# Mutating a nanobody against an NAD(P)-binding domain-containing protein

The target was an NAD(P)-binding domain-containing protein from Chelicerata.

Target sequence: MSSIKKIVIFGATGNTGLATVAKAIAQGFEVTAFVRDQTKLPDDLKVASVVVGDVTNADDVDKAVQGQDAVVVVLGTRTNLGPTTVMSDGTRNIVESMKKHGIKRISVCLSAFLFWKPDAIPPPVINVHEDHLRMETIIKESGLDWVILCPPHIDNADGKGEYKLVKEQGAGPKISKHDLGDALLKVLNTDEWLHTRVGMGY

Starting nanobody, numbered sequentially along the chain: EVQLVESGGGLVQPGGSLRLSCVGSGRTFSITYWGWYRQAPGQEPEFLARIDSKGNTSYADSVKGRFTISRDLAKSTVYLQMDYLKPEDTAVYYCNAFDLGQLQSAWGQGTQVTVSS

Structure prediction before any mutation:
Amino acid sequence: MSSIKKIVIFGATGNTGLATVAKAIAQGFEVTAFVRDQTKLPDDLKVASVVVGDVTNADDVDKAVQGQDAVVVVLGTRTNLGPTTVMSDGTRNIVESMKKHGIKRISVCLSAFLFWKPDAIPPPVINVHEDHLRMETIIKESGLDWVILCPPHIDNADGKGEYKLVKEQGAGPKISKHDLGDALLKVLNTDEWLHTRVGMGY
Amino acid sequence: EVQLVESGGGLVQPGGSLRLSCVGSGRTFSITYWGWYRQAPGQEPEFLARIDSKGNTSYADSVKGRFTISRDLAKSTVYLQMDYLKPEDTAVYYCNAFDLGQLQSAWGQGTQVTVSS
């Protein structure tokens, strides 16, 4: 079992990202938060380090990845629903930096839509879904010790402290952002889920 | 945020009919799509029907002609009329709504439909 202490979280100021940072601090991780705007980190989240940058800038990503034990990716789109490659471009930069520095462990938040037939994807999110497919390909071809978390609907409820994880299929209709954050961290400390897409829910 | 509650499930004989309801509460005015899905044990969710804010509908081939989606916007409610039910329609039925404001779907807890042979 590898000892993971230092982690960098990409997407740290998004709704799920903030919940993940809070869980990581509570669990004793040494957290580096990668942010575009430091003012969006609440003052009461006492991270070990903040890297301000753009995930699409390879040098900014490299500064944040160097020296980490593992990487957590919870990226969102910069634009609401338009065509985008921001998440996959950022993921490519992250994977390249991890390879450069010999860092292997990564957990990535995508979506349960990866399990669904194309005709089930809601039309307004098709562009985000296509970028998630590009991210999935990049991660699967990376050679890293990866886990892809595929949450269902993410709500703002308090975490239940108990949720299902299932390989390669959905496991329920919803999950709280706090339990999703916990799941993103939990998979770093075990080999059980390596190289799988993990469904979750209640 | 949007919350959804399904109702109308139950036990029905083959060839029978059921009408499912899904009531939304919370910030429902930003919903642009409603949909119905089902999931049998050990299966991935199956898309059934969708209705958008303009009233356009689409259906999965497996239920076309047997299932009808409709809505009552004043009550923030979507319906699924299911006719000519078969044992293979047995599943937990979920409604969803896409919330443009949150850029994700909201889902209900589901309602069980059992078609006994």

All structures and binding effects described here were predicted by computation, and none was measured.

## Candidate 1: Y33T and S105Y

With Y33T in CDR1 and S105Y in CDR3, predicted affinity fell relative to the starting design, which served as the first template. The binder's Y33 had rested against target P123 and P124, while the backbone of S105 had hydrogen-bonded to target H153. The candidate could not be placed reliably on the target, so neither the smaller threonine nor the bulkier tyrosine could be singled out. Both mutations were dropped.

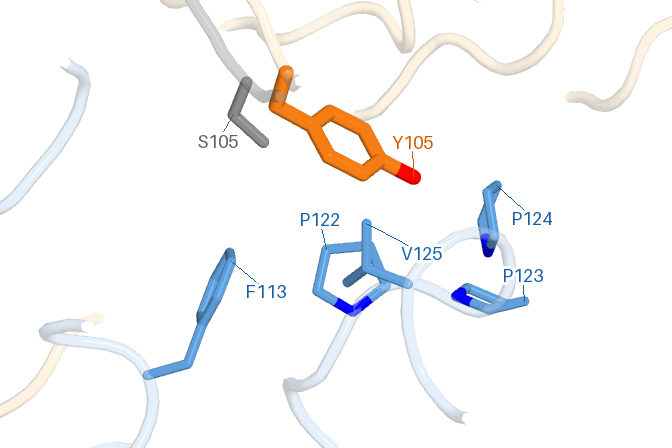
S105Y near target F113 and P122 to V125, with the old side chain in gray, the new one in orange and target residues in blue. Here and below, any dashes link polar atoms that lie close in one sampled model; the text goes by what most predictions agree on, which may be fewer bonds.

## Candidate 2: F98D and Q104E

The CDR3 pair F98D and Q104E was computed to be unfavorable. In the template, F98 lay against target P124 and V125, and Q104 touched target H153 and hydrogen-bonded to the backbone of I154. No dependable binding mode emerged for the candidate. A carboxylate beside nonpolar residues may have been costly, but the two new acids were not tested separately, and neither was kept.

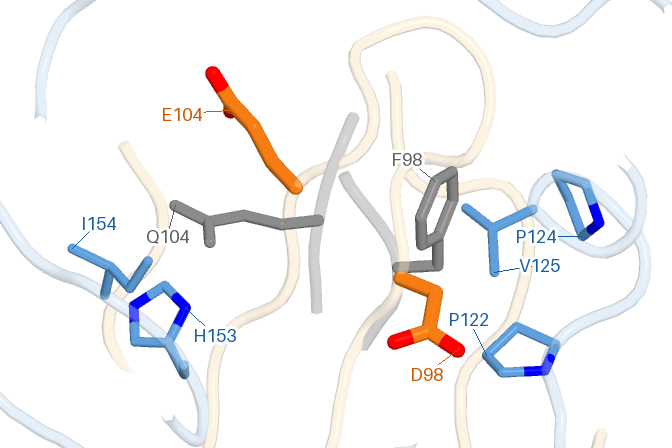
F98D and Q104E, laid onto the template's pose, with target P122, P124, V125, H153 and I154.

## Candidate 3: R50P

The predicted effect of R50P in CDR2 was negative. The arginine had donated a hydrogen bond to the backbone of target D119 and leaned on P123. Proline has neither that reach nor a donor, and it restricts the backbone. These were plausible costs, although the modelled complex was too uncertain to confirm them. The template stayed unchanged.

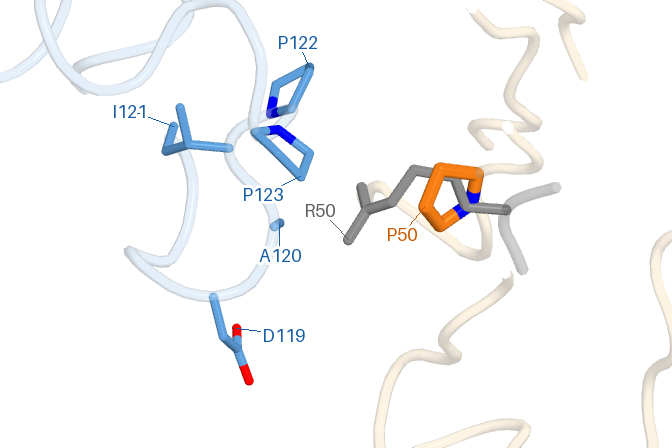
R50P beside target D119 to P123.

## Candidate 4: Y33F and Q104S

Combining Y33F with Q104S lowered predicted affinity. One mutation took the hydroxyl off the ring that met target P123 and P124, and the other shortened the residue that reached target H153 and I154. The candidate's position on the target was unresolved, leaving the share of each mutation unknown. The starting design remained the template.

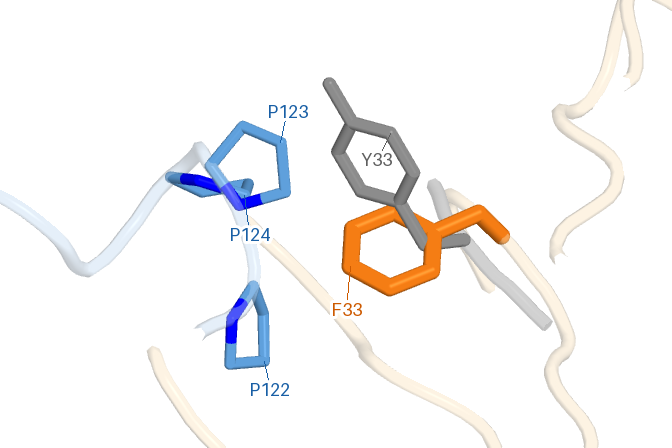
Y33F next to target P122, P123 and P124.

## Candidate 5: S105L

Predicted affinity rose sharply with S105L in CDR3. Serine had contributed a backbone hydrogen bond to target H153, whereas leucine nestled against target F113, P122 and V125. Elsewhere, binder Y33 gained contact with P122, and framework residue E44 formed a hydrogen bond to the backbone of target G170. Binder Q104 lost its contacts with H153 and I154.

The phenylalanine, proline and valine formed a nonpolar patch that serine was too small and polar to cover. Burying it under a branched aliphatic side chain probably outweighed the lost hydrogen bonds. S105L was carried into the template.

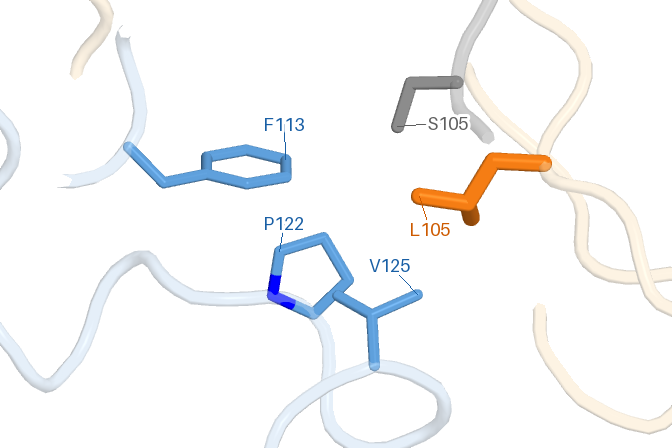
S105L with target F113, P122 and V125.

## Candidate 6: Y33F

Made alone on the new template, Y33F had a negative predicted effect. Tyrosine had spanned target P122, P123 and P124, while phenylalanine kept P123 and P124 but no longer met P122. The hydroxyl may have extended the ring's reach or made its exposed edge more compatible with water. Y33 was retained.

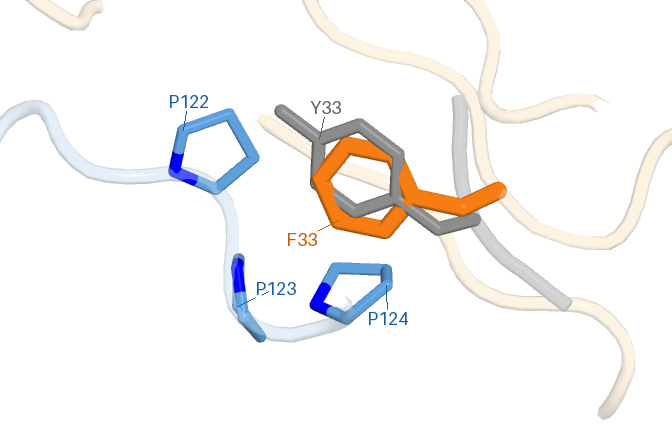
Y33F along target P122, P123 and P124.

## Candidate 7: L105R

L105R was computed to be strongly unfavorable. Leucine had covered target F113, P122 and V125, and with arginine there was no longer a trustworthy model of the complex. Burying a charged group on this patch would mean stripping it of water with little in return, a likely reason for the loss. The template kept L105.

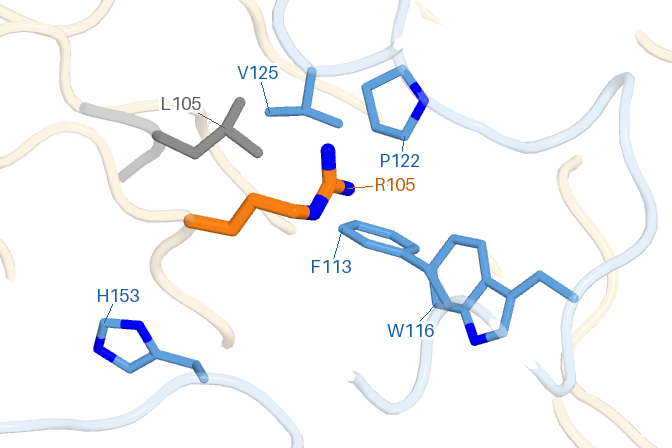
L105R amid target F113, W116, P122, V125 and H153.

## Candidate 8: Y33R

Predicted affinity fell with Y33R. Where tyrosine had lain along target P122 to P124, arginine touched only P124. Binder L103 picked up a contact with target T79, without offsetting the loss. The prolines offered no partner for a positive charge, which may have made arginine a poor exchange. The mutation was discarded.

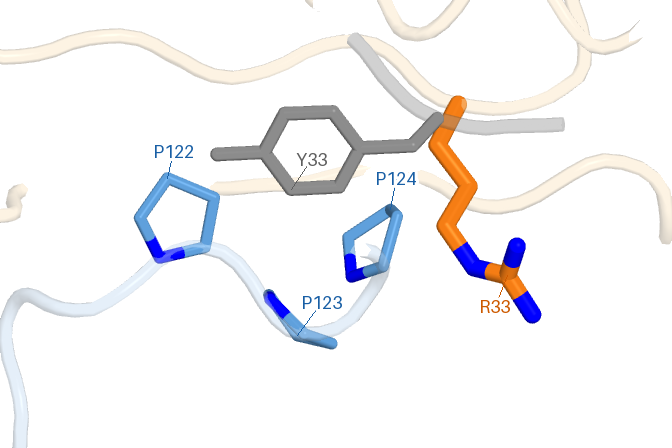
Y33R facing target P122, P123 and P124.

## Candidate 9: L103K

For L103K in CDR3, the predicted effect was positive. Leucine had contacted N80 and L81 in a target loop, and lysine lay against T79 and L81 instead. Its methylene chain could plausibly preserve nonpolar contact with L81 while the charged tip stayed in water. No salt bridge appeared, so the gain could not be assigned to charge pairing. L103K joined S105L in the template.

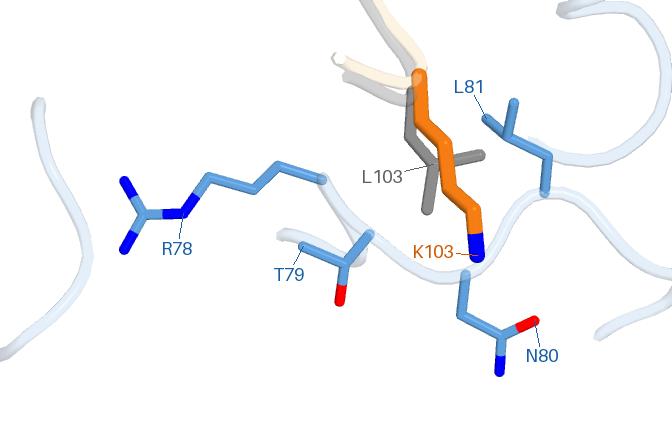
L103K beside target R78, T79, N80 and L81.

## Candidate 10: N96P

N96P, at the base of CDR3, reduced predicted affinity. Asparagine had only grazed target P122, and proline made no consistent contact. Binder K103 gained a hydrogen bond to the backbone of target T79, and the L105 backbone gained one to H153, but framework W107 came away from target F113. Proline may have shifted CDR3 at the expense of that aromatic packing. N96 stayed in the template.

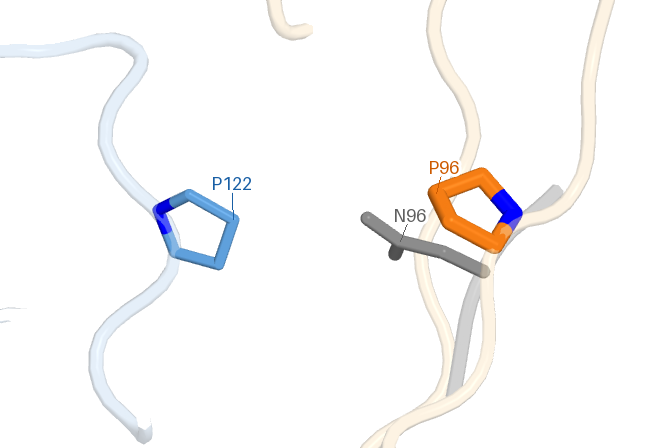
N96P near target P122.

## Candidate 11: Y33V and N96V

Together, Y33V and N96V had a large negative predicted effect. V33 only brushed target P124, where tyrosine had covered P122 to P124, and V96 lost the faint contact with P122. The hydrogen bonds from binder E44 to target G170 and from R50 to D119 disappeared, L105 left V125, and binder E1 came near the like-charged target D155.

A hydrogen bond from binder K103 to target T79 and contact between Q104 and H153 did not compensate. Such scattered changes suggested that the whole binder had shifted, though neither valine could be blamed alone. Both were rejected.

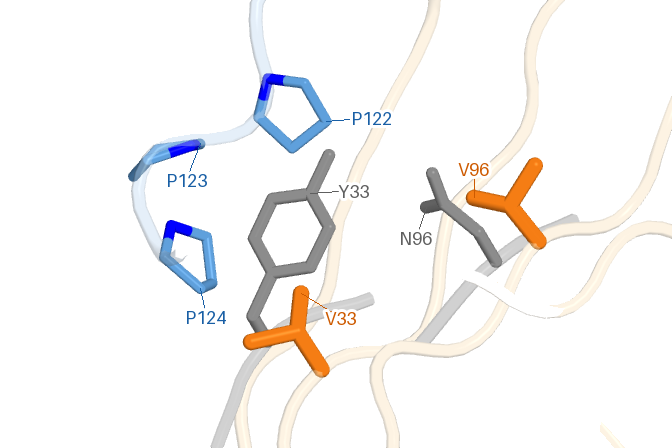
Y33V and N96V with target P122, P123 and P124.

## Candidate 12: R50H

R50H was computed to be unfavorable. Histidine still met target P123 but lacked arginine's hydrogen bond to the D119 backbone, and framework Y37 lost its packing against target A120. The shorter side chain probably could not reach that helical segment. The template kept R50.

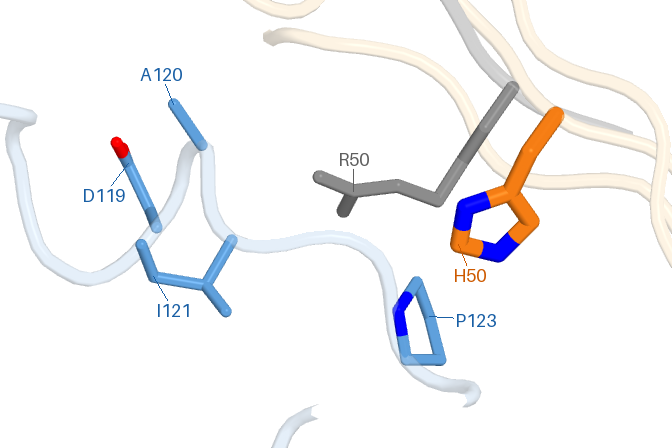
R50H near target D119, A120, I121 and P123.

## Candidate 13: R50Y

Predicted affinity also fell with R50Y. Tyrosine preserved the contact with target P123 but not the hydrogen bond to D119. Its hydroxyl can act as a donor, but a rigid ring presumably could not position it as arginine's flexible chain had. The mutation was not adopted.

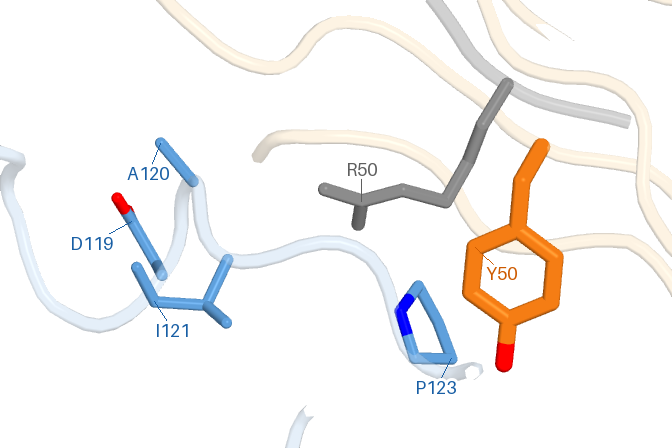
R50Y near target D119, A120, I121 and P123.

## Candidate 14: R50M

R50M caused a steep drop in predicted affinity. Methionine held neither the hydrogen bond to target D119 nor any lasting contact with P123. Histidine and tyrosine had at least retained P123, which may explain their smaller penalties. Length and flexibility alone seemed insufficient, and R50 remained.

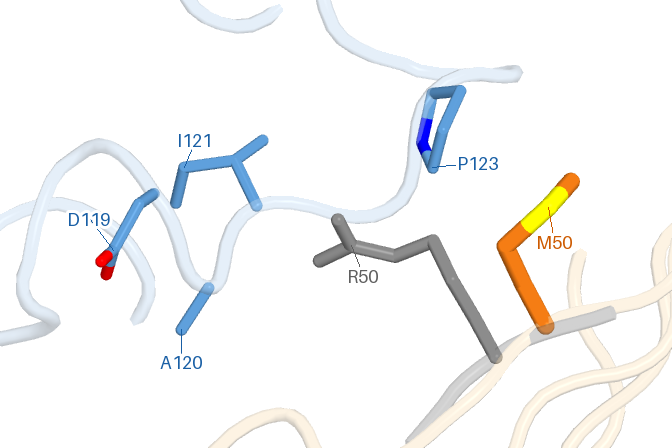
R50M near target D119, A120, I121 and P123.

## Candidate 15: Y33Q and L100D

Pairing Y33Q in CDR1 with L100D in CDR3 was computed to be favorable. Glutamine touched only target P124, giving up tyrosine's contacts with P122 and P123. Position 100 had no persistent target contact as either leucine or aspartate. The hydrogen bonds from binder Y37 and R50 to the backbones of target A120 and D119 were also lost.

The contacts did not explain the gain, and neither mutation could be credited alone. The result did show that the predictions could improve without a ring at position 33 or the R50 hydrogen bond. Both mutations were kept.

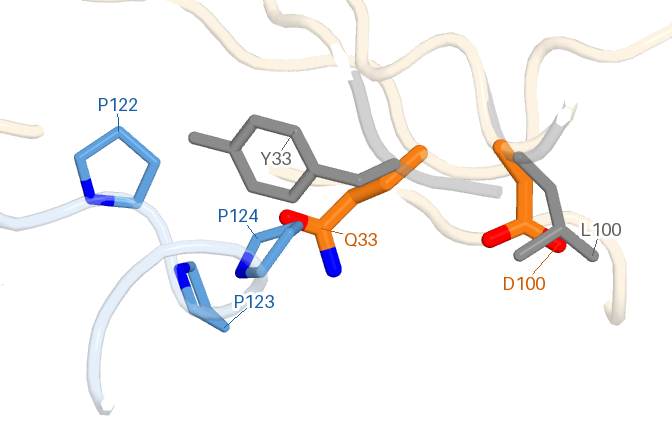
Y33Q and L100D, shown with target P122, P123 and P124.

## The resulting design

The best design carried Y33Q, L100D, L103K and S105L. Its predicted affinity was far above that of the start, and its interface was modelled with confidence.

Final nanobody: EVQLVESGGGLVQPGGSLRLSCVGSGRTFSITQWGWYRQAPGQEPEFLARIDSKGNTSYADSVKGRFTISRDLAKSTVYLQMDYLKPEDTAVYYCNAFDDGQKQLAWGQGTQVTVSS

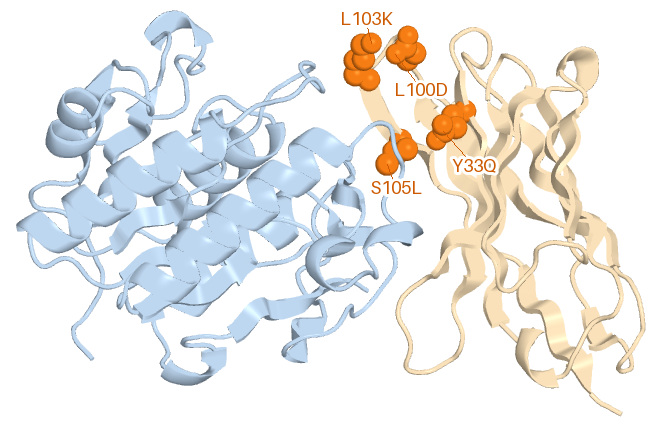
The final complex, with the target in pale blue, the binder in pale orange and the mutated side chains as orange spheres.

## What this target wants from a binder

The predictions favored nonpolar coverage of target F113, W116, A120 and P122 to V125. Leucine at binder position 105 gave the clearest gain, against F113, P122 and V125. Framework Y37, P45, F47 and W107 covered F113, W116 and A120 between them, E44 met F115 and the G170 backbone, and F98 contacted L81 and P124. Of these supporting residues, only F98 was mutated, and never alone.

The computed results preferred lysine to leucine at 103, beside target T79 and L81, and arginine at 50, against P123, to every replacement tried. At 33, tyrosine outperformed phenylalanine and arginine, while glutamine was favorable together with D100. The predictions argued against arginine at 105, proline at 96 and replacing R50, and they rewarded covering the nonpolar patch even at the cost of hydrogen bonds.